# A helical minibinder against a DUF126 domain-containing protein

The starting design was a 79-residue minibinder that laid its first and fourth helices against a largely hydrophobic helix, and the nearby loops, of a DUF126 domain-containing protein from Acidimicrobiales.

Target: MILIPDGTWLIPGPIDGASEFVRLDEPLSFWGGFDAATGTIIDRSHPQHGQSLAGKLVAMPGSKGSSGTPGVLGEAIRRGTGPSALIITKADINLVAGALTAAALYDSTCPILLVTQAAFDNLSEVSNET

Starting design: SIKLSPKKLYALKIVSEHMIKFVIIESGAEYLEPVIEEIKKAKSYDDVKKVLKEAKKMMSPKDVKELDQDFANLMKLIQ

In silico complex, binder last:
């Protein structure tokens, strides 16, 4: 079971549909650091290089948005290779823009929850795989 | 002028509302709240552009620069 912390929903929606939980050790830029075709982290400098994010609840410390992020995240959501939901510790219009645009154009959702660093640090990994 | 499908216009409007919300939160600019309501009333790309043009007159140069960049990125995404 994934314990969902209190926070501010930047994009509200169900988070309990995720296949599993992934906590990232460092911020990720979806532009340049993530491959929408495979749903994996491709930034060789990232400690979780090669990690799949597809269909998962992904918690990311901070944010690392860029002008290319809305396109990459939006395409990943459209393809089903992106996170099913995001937990972040810093509000990021690039992530929100990508997710909202995908919802509007493709009816595919990626809820985004903004939490404090303290809540993020206390996130529990529990198995709820089926 | 740019003509947008209903879904693209909705994407433009909802993301633009959030761009203004981010400015309000980050800059303490609660006086921009009415801009969100004007975006909801917009019926075209030109209407949204007009609302944002008026909003930028009340924003700092830094916030204007960020909004312009965010809007340009959004237009690349939805076109």
């Amino acid at each position: 079971m994934i314990l969902i912390p209190d926070g501010t929903w930047l994009i509200p929606g169900p988070i309990d549909g995720a296949s599993e939980f992934v906590r990232l050790d460092e911020p990720l830029s979806f532009w340049g650091g993530f491959d929408a075709a495979t749903g994996t982290i491709i930034d060789r400098s990232h400690p979780q290089h090669g990690q799949s994010l597809a269909g998962k609840l992904v918690a990311m410390p901070g944010s690392k948005g860029s002008s290319g992020t809305p396109g990459v995240l939006g395409e990943a959501i459209r393809r089903g290779t992106g996170p099913s939901a995001l937990i972040i510790t810093k509000a990021d219009i690039n992530l929100v823009a990508g997710a909202l645009t995908a919802a509007a154009l493709y009816d595919s959702t990626c809820p985004i929850l903004l939490v404090t660093q303290a809540a993020f640090d206390n996130l529990s990994e529990v198995s709820n795989e089926t | 002028s740019i003509k947008l499908s209903p879904k693209k216009l909705y994407a433009l409007k909802i993301v633009s509302e959030h761009m203004i919300k981010f400015v309000i939160i980050e800059s303490g600019a609660e006086y921009l709240e009415p801009v969100i309501e004007e975006i909801k009333k917009a019926k075209s790309y030109d209407d949204v552009k007009k609302v944002l043009k008026e909003a930028k007159k009340m924003m700092s140069p830094k916030d204007v620069k960020e909004l312009d960049q965010d809007f340009a990125n959004l237009m690349k995404l939805i076109q």

Along binder helix 1, Tyr10 met target Ala104, while Ile14, Val15, His18 and Met19 covered target Ile93, Val96, Ala97 and Leu100. Binder Phe22 reached the target loop at Ala91 and Asp92, and Lys7 formed a salt bridge with target Asp107. From helix 4, Asn73 touched target Ser67, and Leu77 lay against target Pro70 and Thr101. Every structure and binding effect described here was predicted by computation, not measured.

## Helices 1 and 4 on the hydrophobic face

Trial 1, V15F, was expected to reduce affinity. The ring kept valine's contacts with target Ala97 and Leu100 and added Ile93, but binder His18 traded target Leu100 for Leu10, and binder Tyr10 left target Ala104. The extra bulk may have fitted poorly among these neighbours.

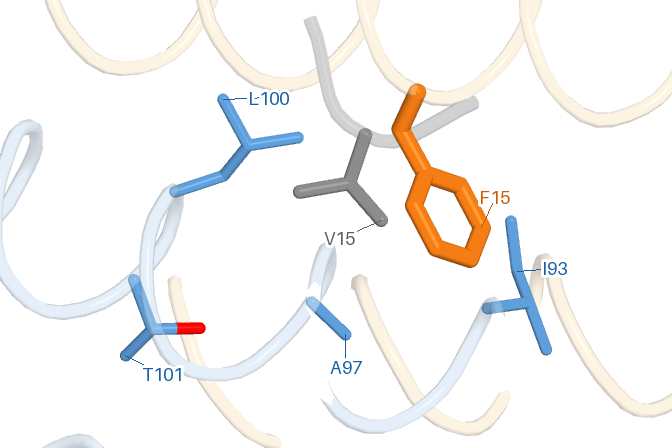
V15F beside target Ile93, Ala97 and Leu100, with the old side chain gray, the new one orange and target residues blue. These views use one predicted model apiece and draw its polar contacts as dashes; some don't hold up in repeat predictions, and the text doesn't count them.

With K8E/L74M/L77F in trial 2, computed binding went down sharply. Binder Lys8 and Leu74 had only grazed the target, whereas Leu77 had rested on it. A rigid ring might have crowded that spot, but the complex was too uncertain to single out a cause.

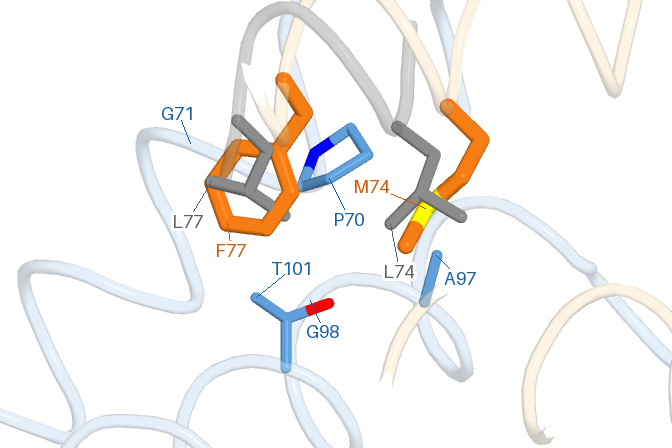
L77F and L74M near target Pro70, Ala97 and Thr101.

Trial 3, Y10I/N73L/L77H, was also expected to reduce affinity greatly. It replaced the binder's partners for target Ala104, Ser67, Pro70 and Thr101 at once, and no reliable placement emerged to show which mattered.

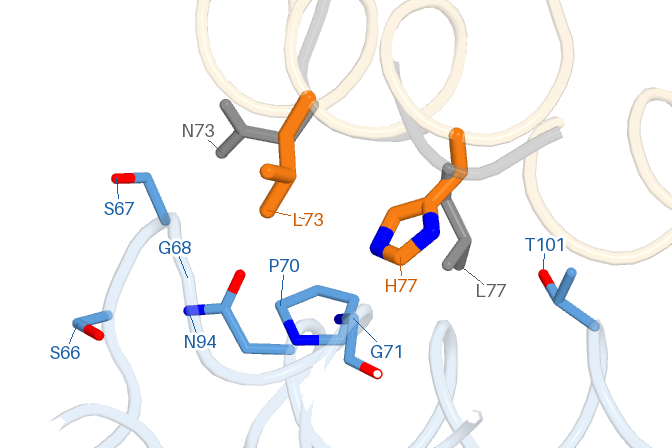
L77H and N73L, laid onto the earlier design's pose, near target Ser67, Pro70 and Thr101.

Trial 4 combined V15F/H18N/F22I, and computed binding went up by a large margin. The binder shifted, with Phe15 spanning target Ile93, Ala97 and Leu100. Asn18 lay against target Leu10 and Val96 and hydrogen-bonded to the Leu10 backbone, while Ile22 kept target Ala91 and Ile93 but gave up Asp92 and Val96. Binder Ala11 now reached target Leu100. Smaller residues at 18 and 22 plausibly let the helix settle around the new ring. This became the best design so far.

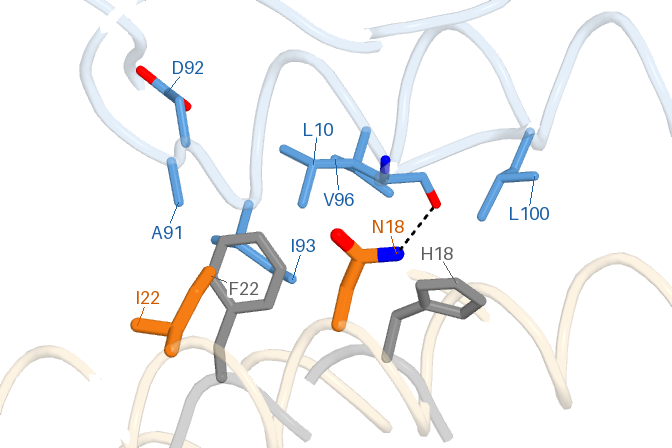
F22I and H18N among target Leu10, Ala91, Ile93 and Val96.

In trial 5, K8R/D70E/L77I sent computed binding steeply down. Each change was conservative and kept its partners: Arg8 skimmed target Ala104 and Leu105, Glu70 met target Ile93, and Ile77 met target Pro70 and Thr101. Binder Ile78 lost target Thr101 and Ala104, but the contacts did not clearly explain so large a drop.

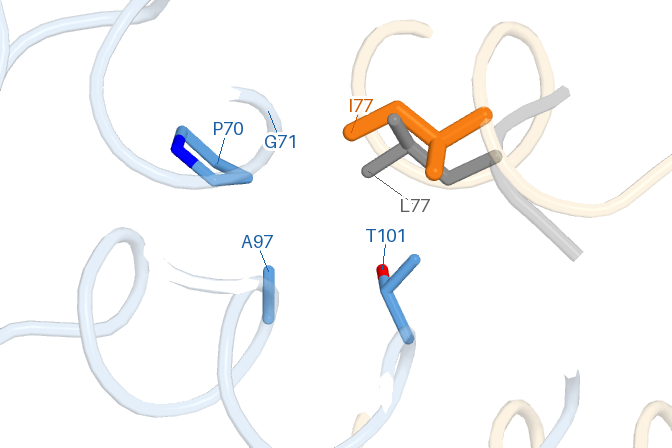
L77I next to target Pro70 and Thr101.

## Helix 1, the target strand and the binder's body

K7E/K8S/N18Q, trial 6, was expected to reduce affinity severely, and left the binder without a dependable position. Glu7 would put a negative charge where lysine had met target Asp107, and Gln18 lengthened the amide side chain that had reached the target's Leu10 backbone. Repulsion and crowding were both possible causes.

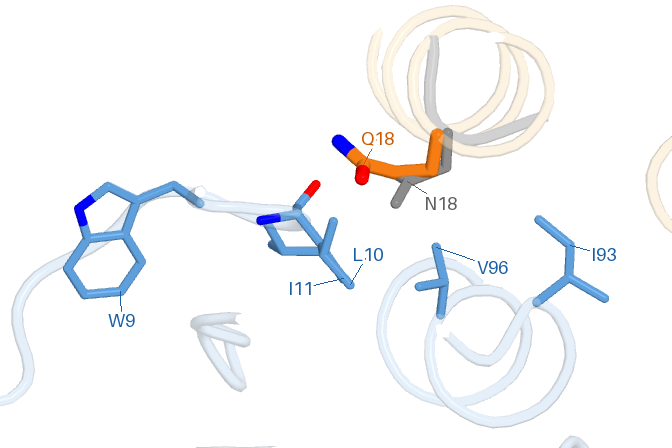
N18Q, overlaid on the earlier design's pose, near target Trp9, Leu10 and Val96.

Trial 7, V51I, left computed binding about level. This helix 3 position made no lasting contact with the target as either residue, and the change was not kept.

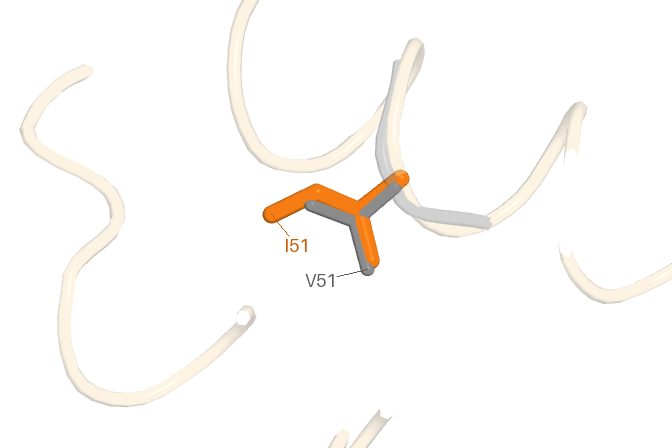
V51I, with no target residue close enough to draw.

Under Y10K/N18H/I22M in trial 8, computed binding fell a long way. Binder Tyr10 had only brushed target Pro12, while Asn18 had held the target strand and Ile22 had covered target Ala91 and Ile93. The new arrangement was too uncertain to divide the blame.

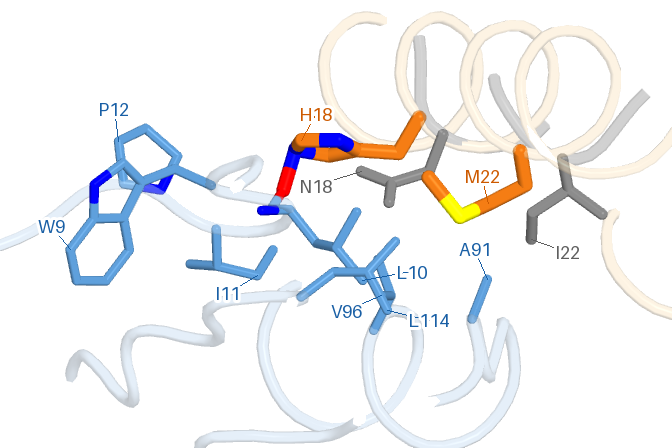
N18H and I22M near target Leu10, Ala91 and Val96.

Trial 9, the reversion F15V, was expected to reduce affinity greatly. Valine still touched target Ala97 and Leu100 but fell short of Ile93, and binder Lys7 and Ala11 lost their contacts. Phenylalanine had been unfavourable in trial 1, so its value evidently depended on the changes at 18, 22 or both.

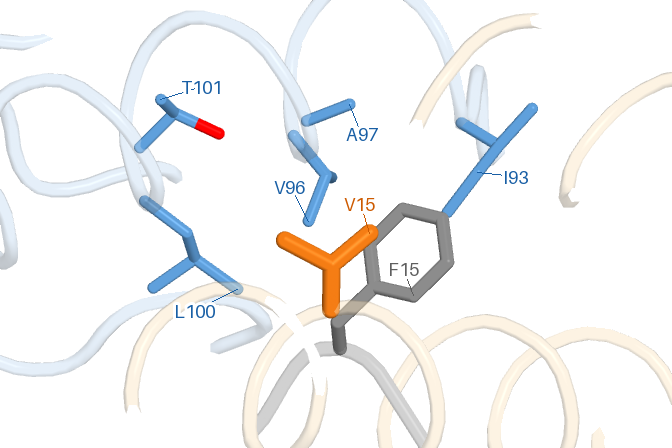
F15V facing target Ile93, Ala97 and Leu100.

I78M in trial 10 made little difference to expected affinity and was dropped. Isoleucine had rested on target Thr101 and Ala104, whereas methionine only skimmed them and Leu105. Close packing from this position seemed dispensable.

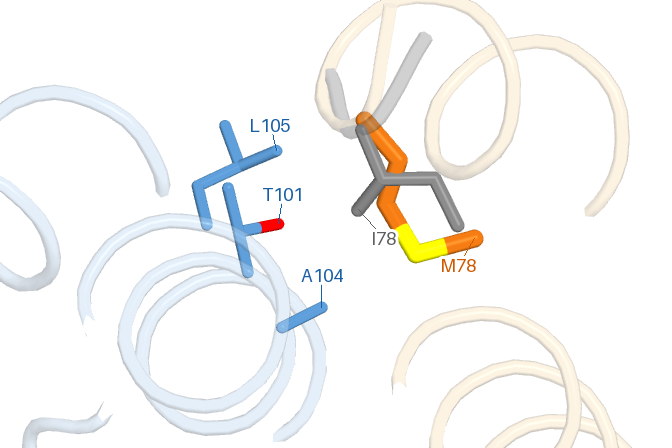
I78M beside target Thr101, Ala104 and Leu105.

Trial 11 made N18H alone, and computed binding dropped heavily, with no trustworthy fit remaining. This change was therefore enough to produce a loss like that of trial 8. The imidazole ring may have been too bulky for the space Asn18 had filled by target Leu10 and Val96, at least with Phe15 present.

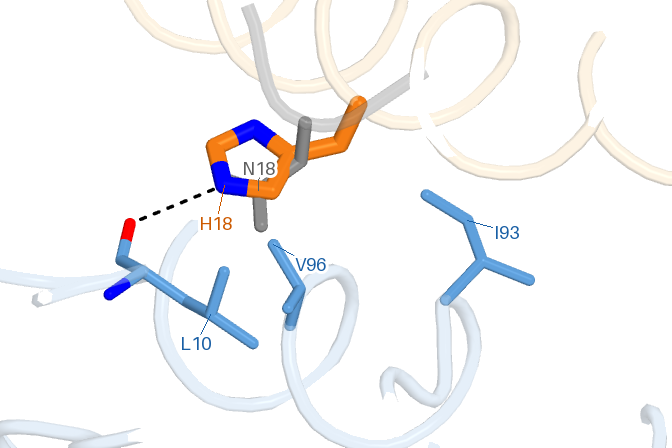
N18H beside target Leu10, Ile93 and Val96.

## Around target Leu100 and Ala104

Trial 12, Y10I, left expected affinity essentially unchanged and was not retained. The faint contact with target Pro12 vanished, and binder Lys7 and Ala11 lost target Ala104 and Leu100, respectively. The tyrosine ring apparently contributed little in this pose.

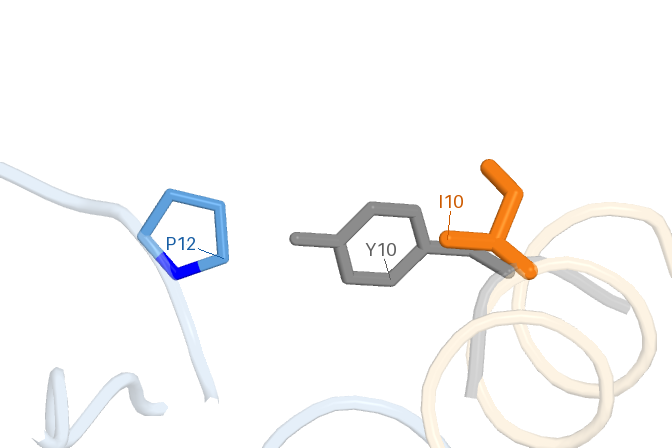
Y10I near target Pro12.

After A11G in trial 13, computed binding went far down. Alanine's methyl group had pressed against target Leu100, which glycine scarcely reached, and binder Ile78 lost target Thr101 and Ala104. Glycine also tends to destabilise helices, so both lost packing and a looser helix 1 could have contributed.

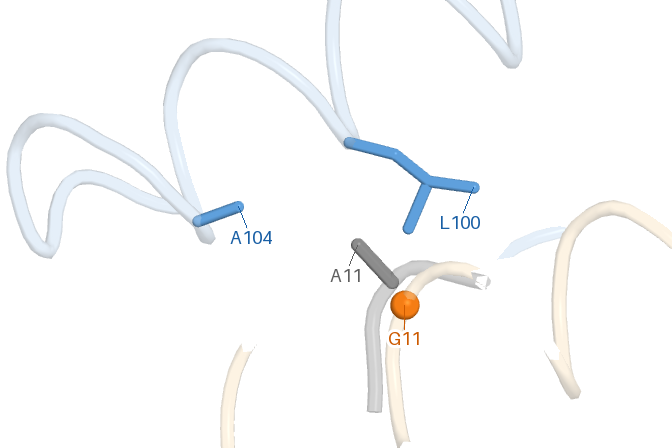
A11G opposite target Leu100 and Ala104.

Trial 14, A11N/F15Y/D70N, was expected to reduce affinity by a wide margin. Asn11 gained a hydrogen bond to the target's Leu100 backbone and Tyr15 kept phenylalanine's partners, but Asn70 drew back from target Ile93. Binder Lys7, Leu74 and Ile78 also lost contacts. Burying polar groups on this greasy face may have cost more than the hydrogen bond returned, though no change was isolated.

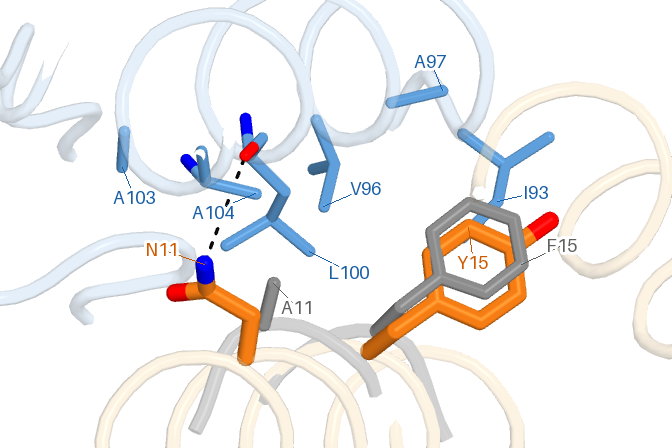
F15Y and A11N along target Ile93, Ala97, Leu100 and Ala104.

## Helix 4 and the patch it shared with helix 1

L77S in trial 15 held computed binding roughly steady and was not carried forward. Serine exchanged leucine's packing against target Pro70 and Thr101 for a hydrogen bond to Thr101, suggesting that this edge could accept a small polar group.

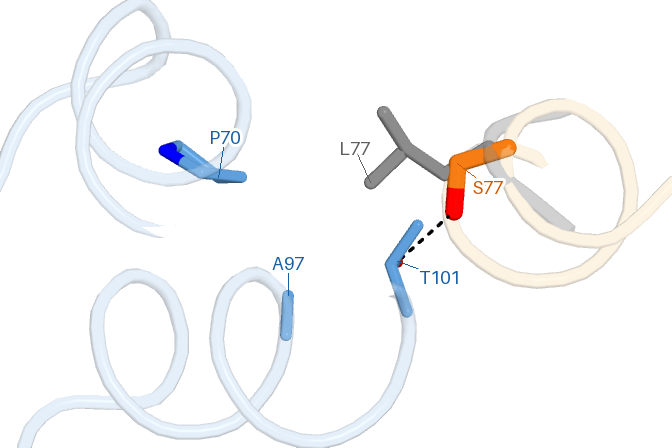
L77S near target Pro70 and Thr101.

Trial 16, L74F, was expected to enhance affinity. Leucine had reached target Ala97, while phenylalanine covered both Ala97 and Leu100, and binder Ala11 gained target Ala104. The ring probably filled out the nonpolar patch that Phe15 occupied from the other helix. This became the best design so far.

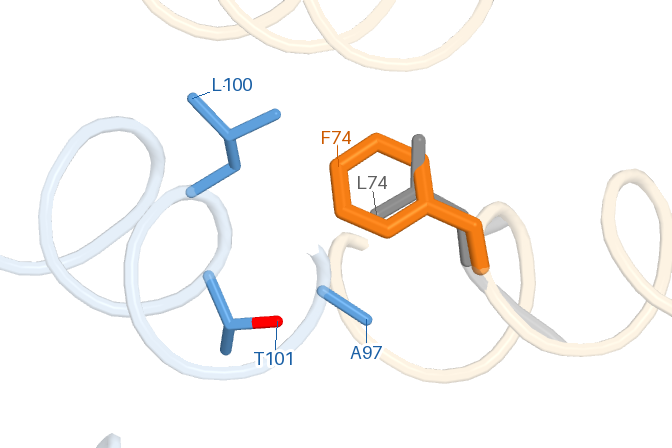
L74F against target Ala97, Leu100 and Thr101.

With F15W/I22L/L77R in trial 17, computed binding went down. Trp15 added target Val96, but Leu22 hardly reached target Ala91 and Ile93. Arg77 stayed on target Pro70, and binder Lys7 lost its salt bridge with target Asp107. The bigger ring may have unsettled helix 1, although either accompanying change could have been responsible.

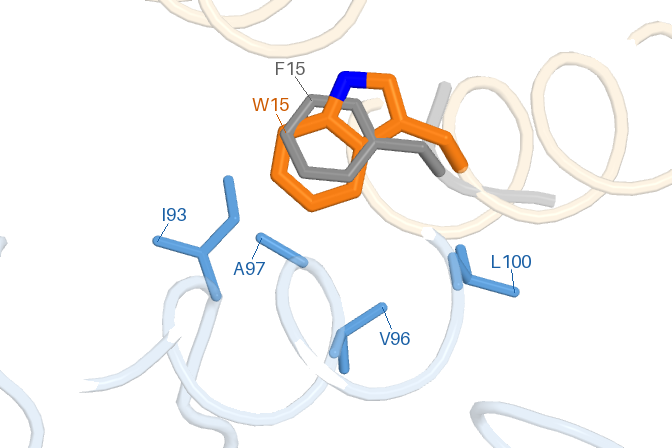
F15W over target Ile93, Val96, Ala97 and Leu100.

Trial 18, N18V/S27D/I78L, produced no clear shift in expected affinity and was not kept. Val18 lost the backbone hydrogen bond but nestled against target Leu10, Ile93 and Val96. Binder Asp27 had no stable partner, Leu78 made only glancing contacts, and Ala11 and Ile14 lost target Ala104 and Ile11, respectively. Set beside the histidine and glutamine variants, this suggested that compactness at 18 mattered more than the hydrogen bond.

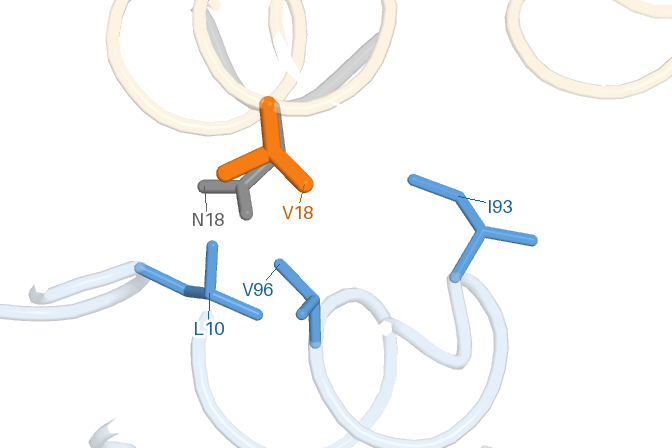
N18V among target Leu10, Ile93 and Val96.

## The whole interface

The best design overall came from trial 16 and carried V15F/H18N/F22I/L74F. Its computed binding was far above that of the start, and its interface was confidently predicted.

Final design: SIKLSPKKLYALKIFSENMIKIVIIESGAEYLEPVIEEIKKAKSYDDVKKVLKEAKKMMSPKDVKELDQDFANFMKLIQ

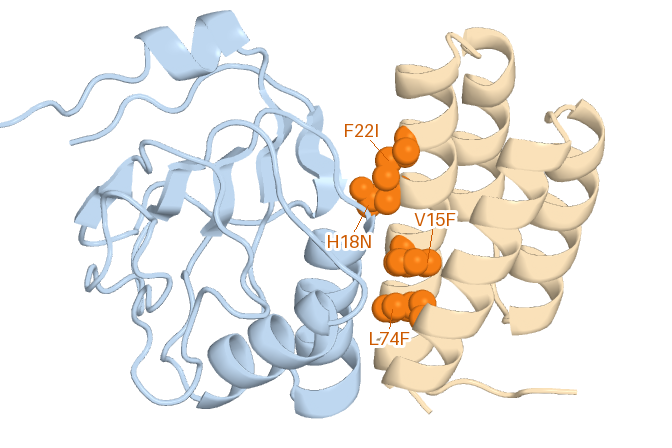
The final complex, with the target pale blue, the binder pale orange and side chains that differ from the start as orange spheres.

The predictions favoured a binder that covered the target's Ile93, Ala97 and Leu100 with phenylalanines at 15 and 74, flanked by alanine at 11 and isoleucine at 22. They also favoured a compact residue at 18 against target Leu10 and Val96: asparagine, or possibly valine. Phe15 helped only in the company of the smaller residues at 18 and 22, so these positions are best designed together.

Around that core, binder Lys7 paired with target Asp107, Ile14 lay on target Ile11 and Leu100, Lys21 hydrogen-bonded to the target's Trp9 backbone, and Asp70 met target Ile93, although none was tested alone. Binder positions 10, 51, 77 and 78 each tolerated a single substitution. The predictions argued most clearly against glycine at 11, and against returning to valine at 15 or histidine at 18. On the weaker evidence of combined changes, they also disfavoured added polar groups at 11 and 15, tryptophan at 15, glutamine at 18 and an acid facing target Asp107.